Shaping a nanobody against an Actinomyces repeat protein

A lone tyrosine stands among leucines and acidic side chains on a mostly helical patch of our target, a tetratricopeptide repeat protein from Actinomyces. The binder is a 121-residue nanobody. Every structure and binding effect here is computed, with no experimental measurements behind it.

Target, possibly one domain of the protein: NLANAYQAAGRLDDAITLFEQTLTDRTRILGPDHPDTLTSLHNLANAYQAAGRLDDAITLFEQTLEDSTHILGPDHPLTLTTRNNLASAYRAAGRFEEADKLFETPSDLEEGDQDSTDHDPDQETGD

Starting nanobody: QVQLVESGGGLVQAGGSLRLSCAASGFTVSSAIMHWYRQAPGKEREWVAAIFLSRGSTHYADSVKGRFTISRDNAKNTVYLQMNSLKPEDTAVYYCNVLDFRRGRGIQEYWGQGTQVTVSA

Folding the sequences together gives this model.
Amino acid sequence: NLANAYQAAGRLDDAITLFEQTLTDRTRILGPDHPDTLTSLHNLANAYQAAGRLDDAITLFEQTLEDSTHILGPDHPLTLTTRNNLASAYRAAGRFEEADKLFETPSDLEEGDQDSTDHDPDQETGD
Amino acid sequence: QVQLVESGGGLVQAGGSLRLSCAASGFTVSSAIMHWYRQAPGKEREWVAAIFLSRGSTHYADSVKGRFTISRDNAKNTVYLQMNSLKPEDTAVYYCNVLDFRRGRGIQEYWGQGTQVTVSA
């Protein structure tokens, strides 16, 4: 659409303005939970990230990911795209562990605290 | 908790001006959009203006462009709607609205109680 073309052409302020207008219109007409409204949140987050407004972008990506996962499902294209873009934003912010956690399965999360000796003595040798 | 309190409504002659205030608390400035809506008797609620609090950018319905200005005072946590060149068609209850994207189980929407604006011919 026109907003994406402005972003591609490097007119970030114009793109952000159009994405904000689109988000406002879709929220009013379709409601805040509608899939098209969620797409508009994602697009605005992308525009904020491209403009260097990383904290604003992360906030919107996190909200979009949460809502799209619940409403559209974890495998929906918007959910998958948002997860990837949020990971990119986290890495740009130096939040590497948070980026990595976006792709962990529940079983990966459960295995981090075994009391076995498999981890390891490398702390003991680190001089 | 979010609290929204509108004020500044009243009776004004056509061509006049009025400034509405919306005092707001309990949400994160960087993730919120503040709106003004209005509802005339017997009509559907109509969006009027928005301000994105993080960037300060503003958007207006075509019917009010050039006449109304939305602004904010971050020190007072207050959003204003300056209404100039008022017309009888602007007569309505005006509502402040906040959409907060900060978190939770979806986008959180909050409404004030409204303030009456009456524009006499």

Numbering runs sequentially along each chain, without an antibody scheme. Each variant is built on and compared with the reference, the best design so far.

S54N changes a serine in the binder's CDR2 loop, whose contacts are unknown because the starting design cannot be docked reliably. Computed binding goes up sharply, making this the reference. Asn54 hydrogen-bonds to target Tyr48 and Asp56, with a backbone hydrogen bond to target Arg53, which may settle the loop.

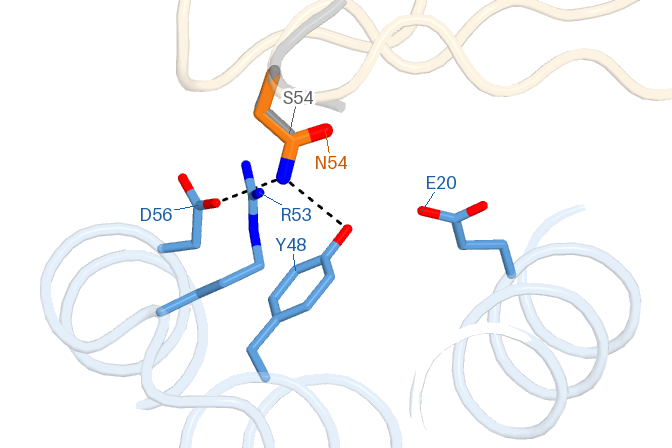
S54N near target Glu20, Tyr48, Arg53 and Asp56, with the old side chain gray, the new orange and the target blue. Dashes in these pictures mark polar contacts in a single prediction; the text goes by what most predictions agree on, which may be fewer bonds.

R55G+L99F+G104W spans CDR2 and CDR3. Binder Arg55 forms a salt bridge with target Glu20, Leu99 rests on target Thr27, and Gly104 grazes target Glu66. Predicted affinity is much higher, and all three swaps stay. Gly55 makes little contact, Phe99 adds target Leu41, and Trp104 covers target Glu66, Asp67, His70 and Ile71. The nanobody shifts, bringing its Phe52 onto target Leu44 while Asn54 loses two hydrogen bonds. Broader nonpolar contact probably helps.

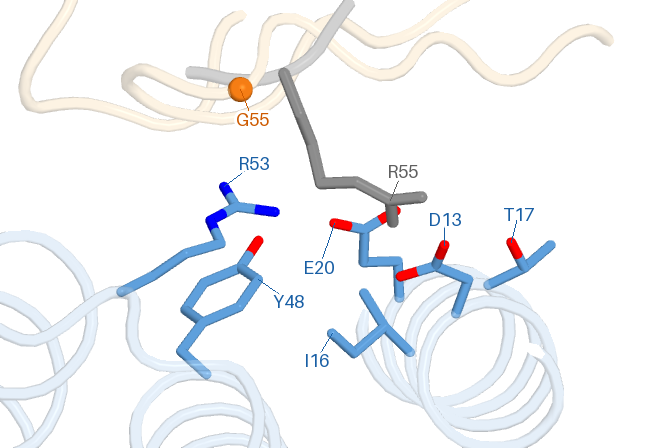
R55G near target Ile16, Glu20 and Arg53.

In L53K+H59N+R102M, binder Leu53 starts against target Tyr48, Asp56 and Leu60, His59 hydrogen-bonds to target Glu20, and Arg102 has no regular partner. The combination is expected to reduce affinity greatly. No reliable docking remains, perhaps because lysine puts charge on a largely nonpolar patch, though any of the swaps could contribute.

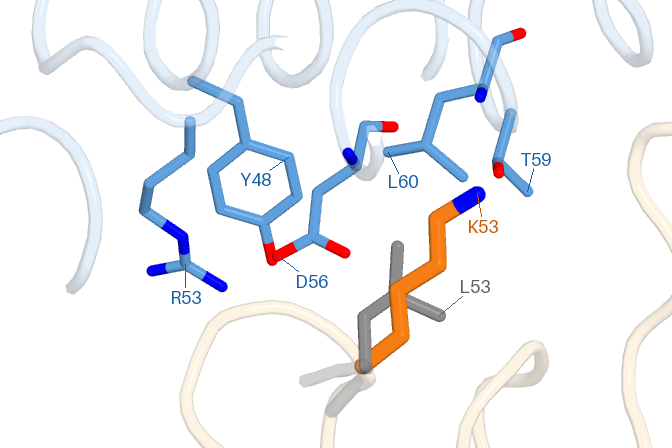
L53K overlaid on the earlier pose, near target Tyr48, Asp56 and Leu60.

F52W enlarges the CDR2 ring lying against target Glu20 and Leu44. Computed binding goes down steeply. The nanobody's placement becomes uncertain, suggesting that tryptophan is too bulky here.

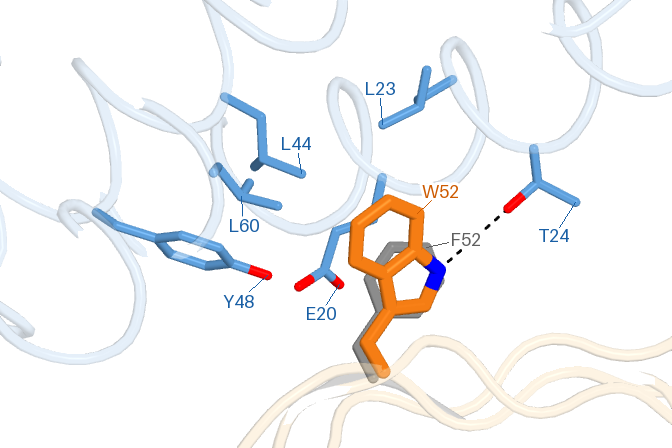
F52W near target Glu20, Leu23 and Leu44.

W104G removes the CDR3 ring covering target Glu66, Asp67, His70 and Ile71. Predicted affinity is lower. Glycine keeps no lasting contact, so this single swap supports a contribution from tryptophan's broad surface.

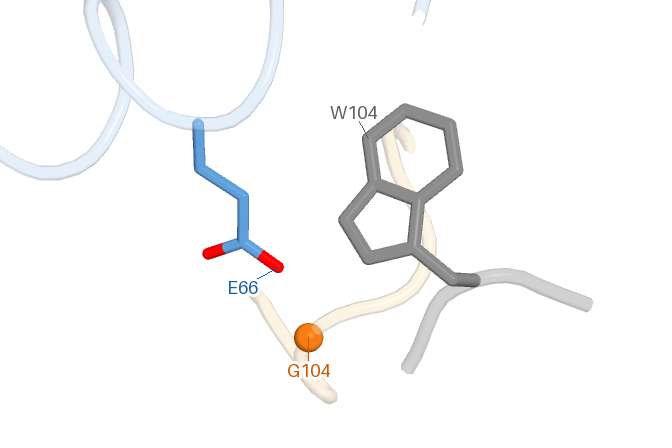
W104G near target Glu66, with the old binder overlaid on the new pose.

S57T+W104G pairs that removal with a change to CDR2's Ser57, which hydrogen-bonds to target Glu20. Computed binding goes down. Thr57 preserves the bond while Gly104 only brushes target Glu66, making the missing ring the likelier cause.

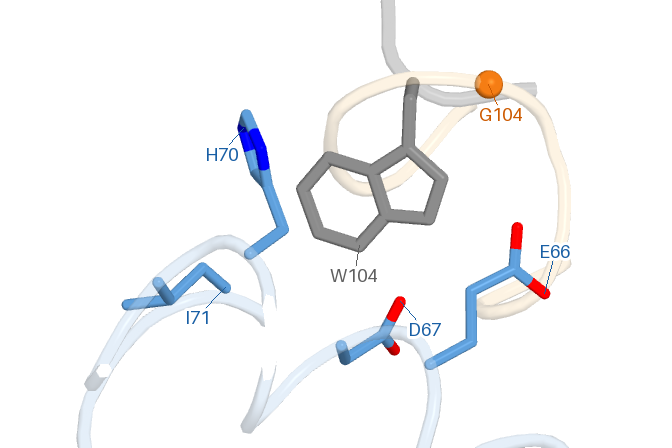
W104G near target Glu66, Asp67, His70 and Ile71.

S31R+F99L+W104S alters a CDR1 serine grazing target Thr59, the phenylalanine on target Thr27 and Leu41, and the same tryptophan. Predicted affinity is far lower. Arg31 adds no contact, Leu99 trades target Leu41 for Pro32, and Ser104 merely skims the helix. Losing both rings plausibly costs too much packing.

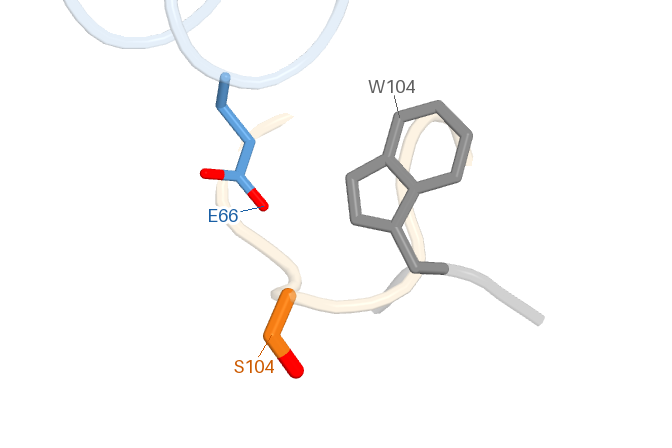
W104S near target Glu66, with the old binder overlaid on the new pose.

S31N+H59E+W104Y revisits binder Ser31 and Trp104, along with His59, which touches target Thr17 and Glu20. Together they are expected to reduce affinity severely. No dependable pose emerges. Repulsion between the new glutamate and target Glu20 is one possible reason.

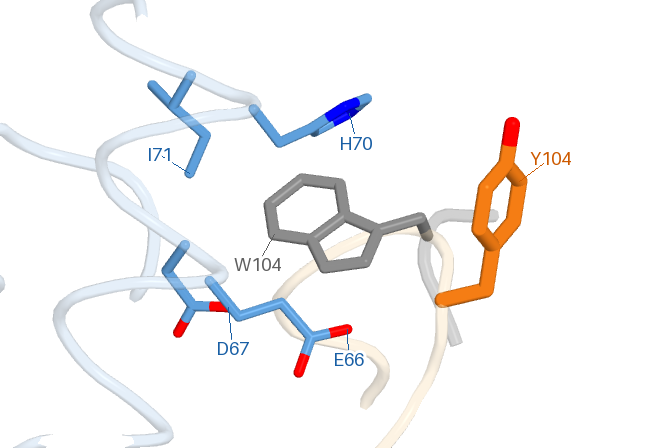
W104Y near target Glu66, Asp67, His70 and Ile71.

N54S restores the original serine where asparagine now hydrogen-bonds only to target Asp56. Computed binding goes up, and this becomes the reference. Ser54 keeps a bond to that aspartate and adds another involving the backbone. Asparagine was favored earlier, but the shifted pose seems to suit a shorter side chain.

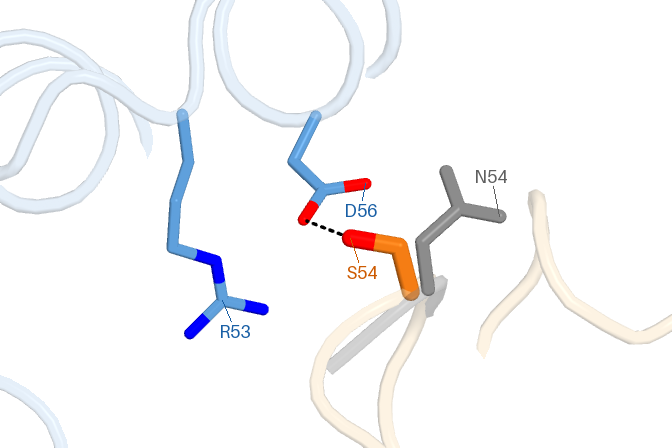
N54S near target Arg53 and Asp56.

I33V trims a CDR1 side chain that just reaches target Leu23 and Leu60. Predicted affinity is much lower. Valine loses those light contacts, which hardly explains so large an effect.

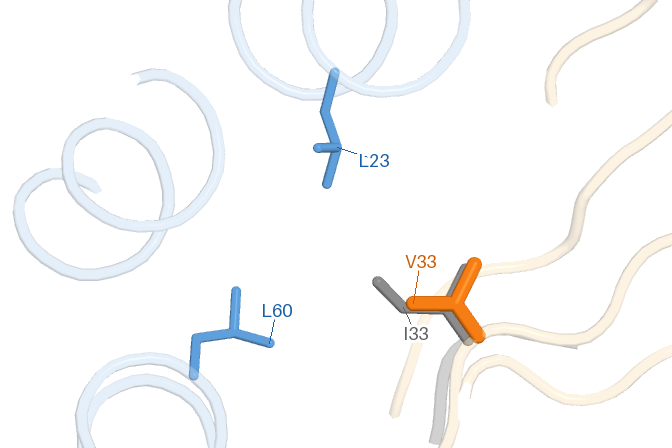
I33V near target Leu23 and Leu60.

F52W+S57T+F99L changes two binder residues touching target Glu20, plus the ring on target Thr27 and Leu41. Computed binding goes far down. The complex has no trustworthy arrangement, as with F52W alone, so that swap may be enough to explain it.

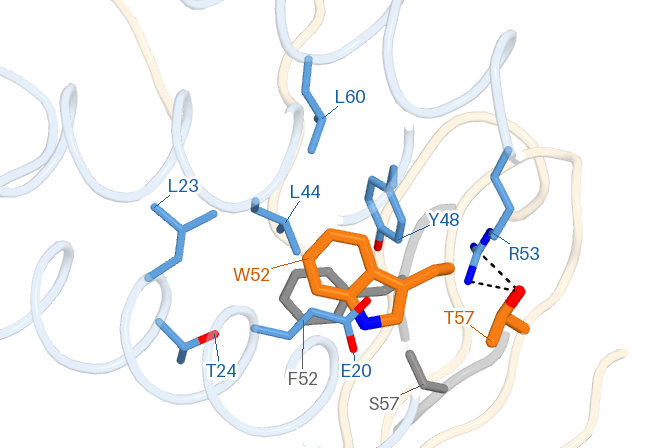
F52W+S57T near target Glu20, Thr24 and Leu44.

L53M+R105S replaces the leucine against target Tyr48, Asp56, Thr59 and Leu60, and a CDR3 arginine salt-bridged to target Glu66. The pair is expected to enhance affinity and joins the reference. Met53 keeps the same neighbors, Ser105 loses the bridge, and binder Asp100 gains a backbone hydrogen bond with target Gln63. Flexible methionine may fit better, or serine may let CDR3 settle, but neither is tested alone.

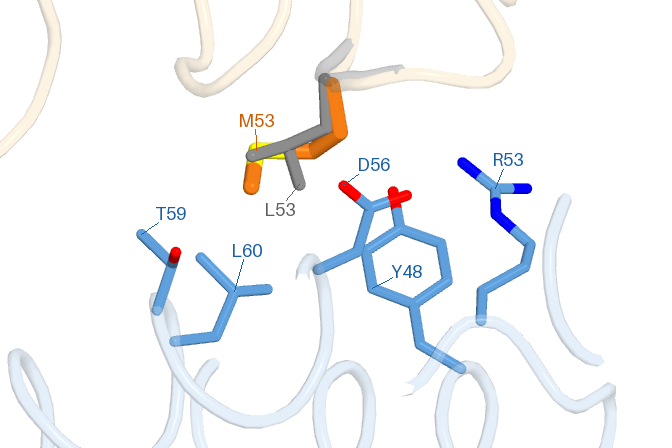
L53M near target Tyr48, Asp56, Thr59 and Leu60.

F52H puts a smaller, more polar ring in place of the one on target Glu20 and Leu44. Predicted affinity is sharply lower. Docking becomes unreliable, possibly because histidine is a poor partner for the leucine.

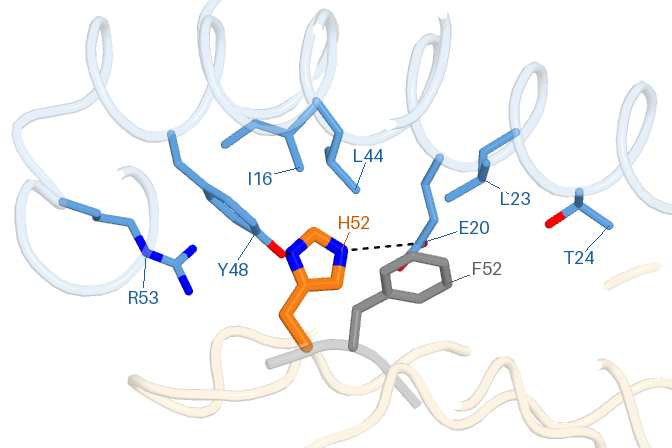
F52H near target Glu20, Leu23 and Leu44.

F52Y+R103T+W104S changes that phenylalanine, the helix-covering tryptophan and CDR3's Arg103, which forms salt bridges with target Asp33 and Asp67. Computed binding goes down heavily. In a shifted pose, Tyr52 retains its packing and hydrogen-bonds to target Thr24 and the Glu20 backbone, but Thr103 and Ser104 only graze target Glu66. The CDR3 losses probably dominate, leaving tyrosine's own effect unknown.

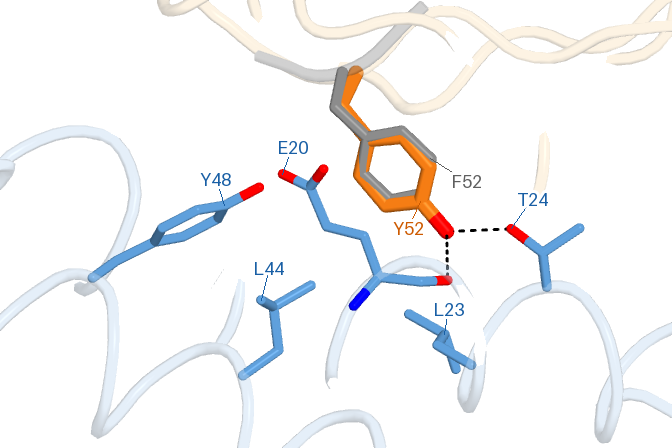
F52Y near target Glu20, Thr24 and Leu44.

R103T alone replaces the arginine bridging those two target aspartates. It is expected to reduce affinity greatly. Both bridges vanish, the nanobody moves, and its Phe99 and Asp100 lose packing against target Leu23 and Gln63, respectively. The long, positive side chain apparently helps position the whole loop.

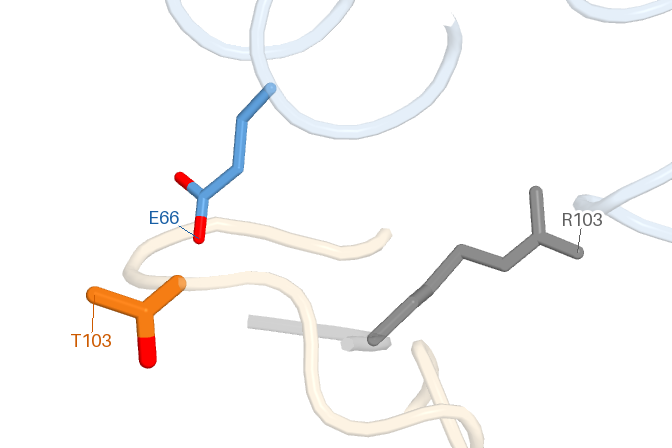
R103T near target Glu66, with the old binder overlaid on the new pose.

I33S+F52I+M53K changes three binder residues around target Leu23, Leu44 and Leu60. Predicted affinity is far lower. No convincing pose remains, plausibly because serine and lysine suit these leucines poorly, although losing the ring could also matter.

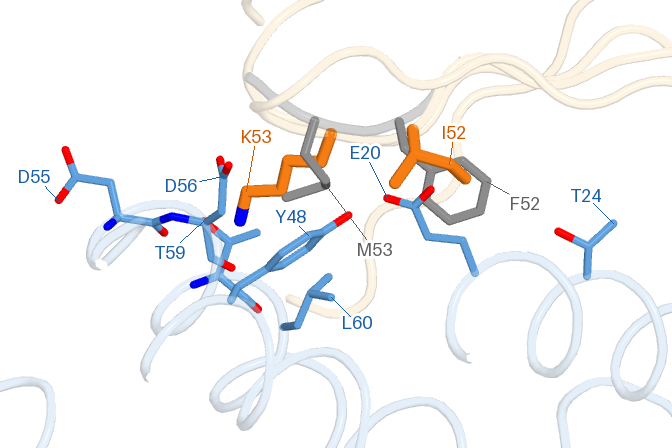
F52I+M53K overlaid on the earlier pose, near target Glu20, Tyr48, Asp56 and Leu60.

The best design overall is the reference established by L53M+R105S. It differs from the start by L53M+R55G+L99F+G104W+R105S, with much higher predicted affinity and a confidently modelled interface.

Final nanobody: QVQLVESGGGLVQAGGSLRLSCAASGFTVSSAIMHWYRQAPGKEREWVAAIFMSGGSTHYADSVKGRFTISRDNAKNTVYLQMNSLKPEDTAVYYCNVFDFRRWSGIQEYWGQGTQVTVSA

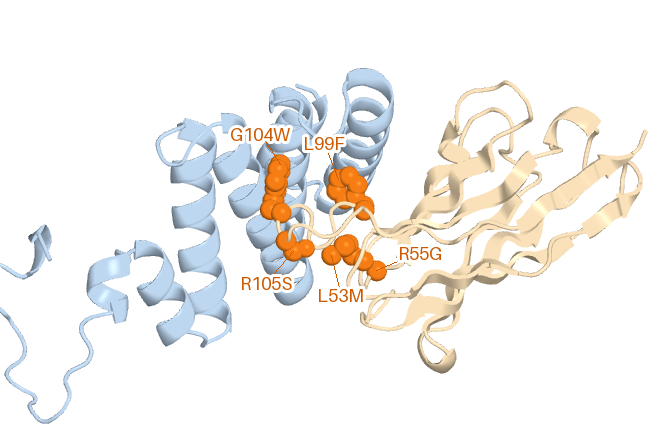
The final complex, with the target pale blue, the binder pale orange and side chains that differ from the start as orange spheres.

Against this target, the predictions favor nonpolar side chains over its leucines and polar partners for the surrounding acids. In the binder's CDR2, that means phenylalanine at 52 and a nonpolar chain such as methionine at 53, with Ser54 hydrogen-bonding to target Asp56, and Ser57 and His59 to target Glu20. In CDR3, they favor arginine at 103 for target Asp33 and Asp67, and tryptophan at 104 across the helix. Phe99 adds packing, though its contribution is never isolated.

They argue against tryptophan or histidine at binder position 52, stripping down Arg103 or Trp104, and shortening Ile33 despite its faint contacts. Lysine at 53 and replacements for His59 also look risky, but that evidence comes only from combined swaps.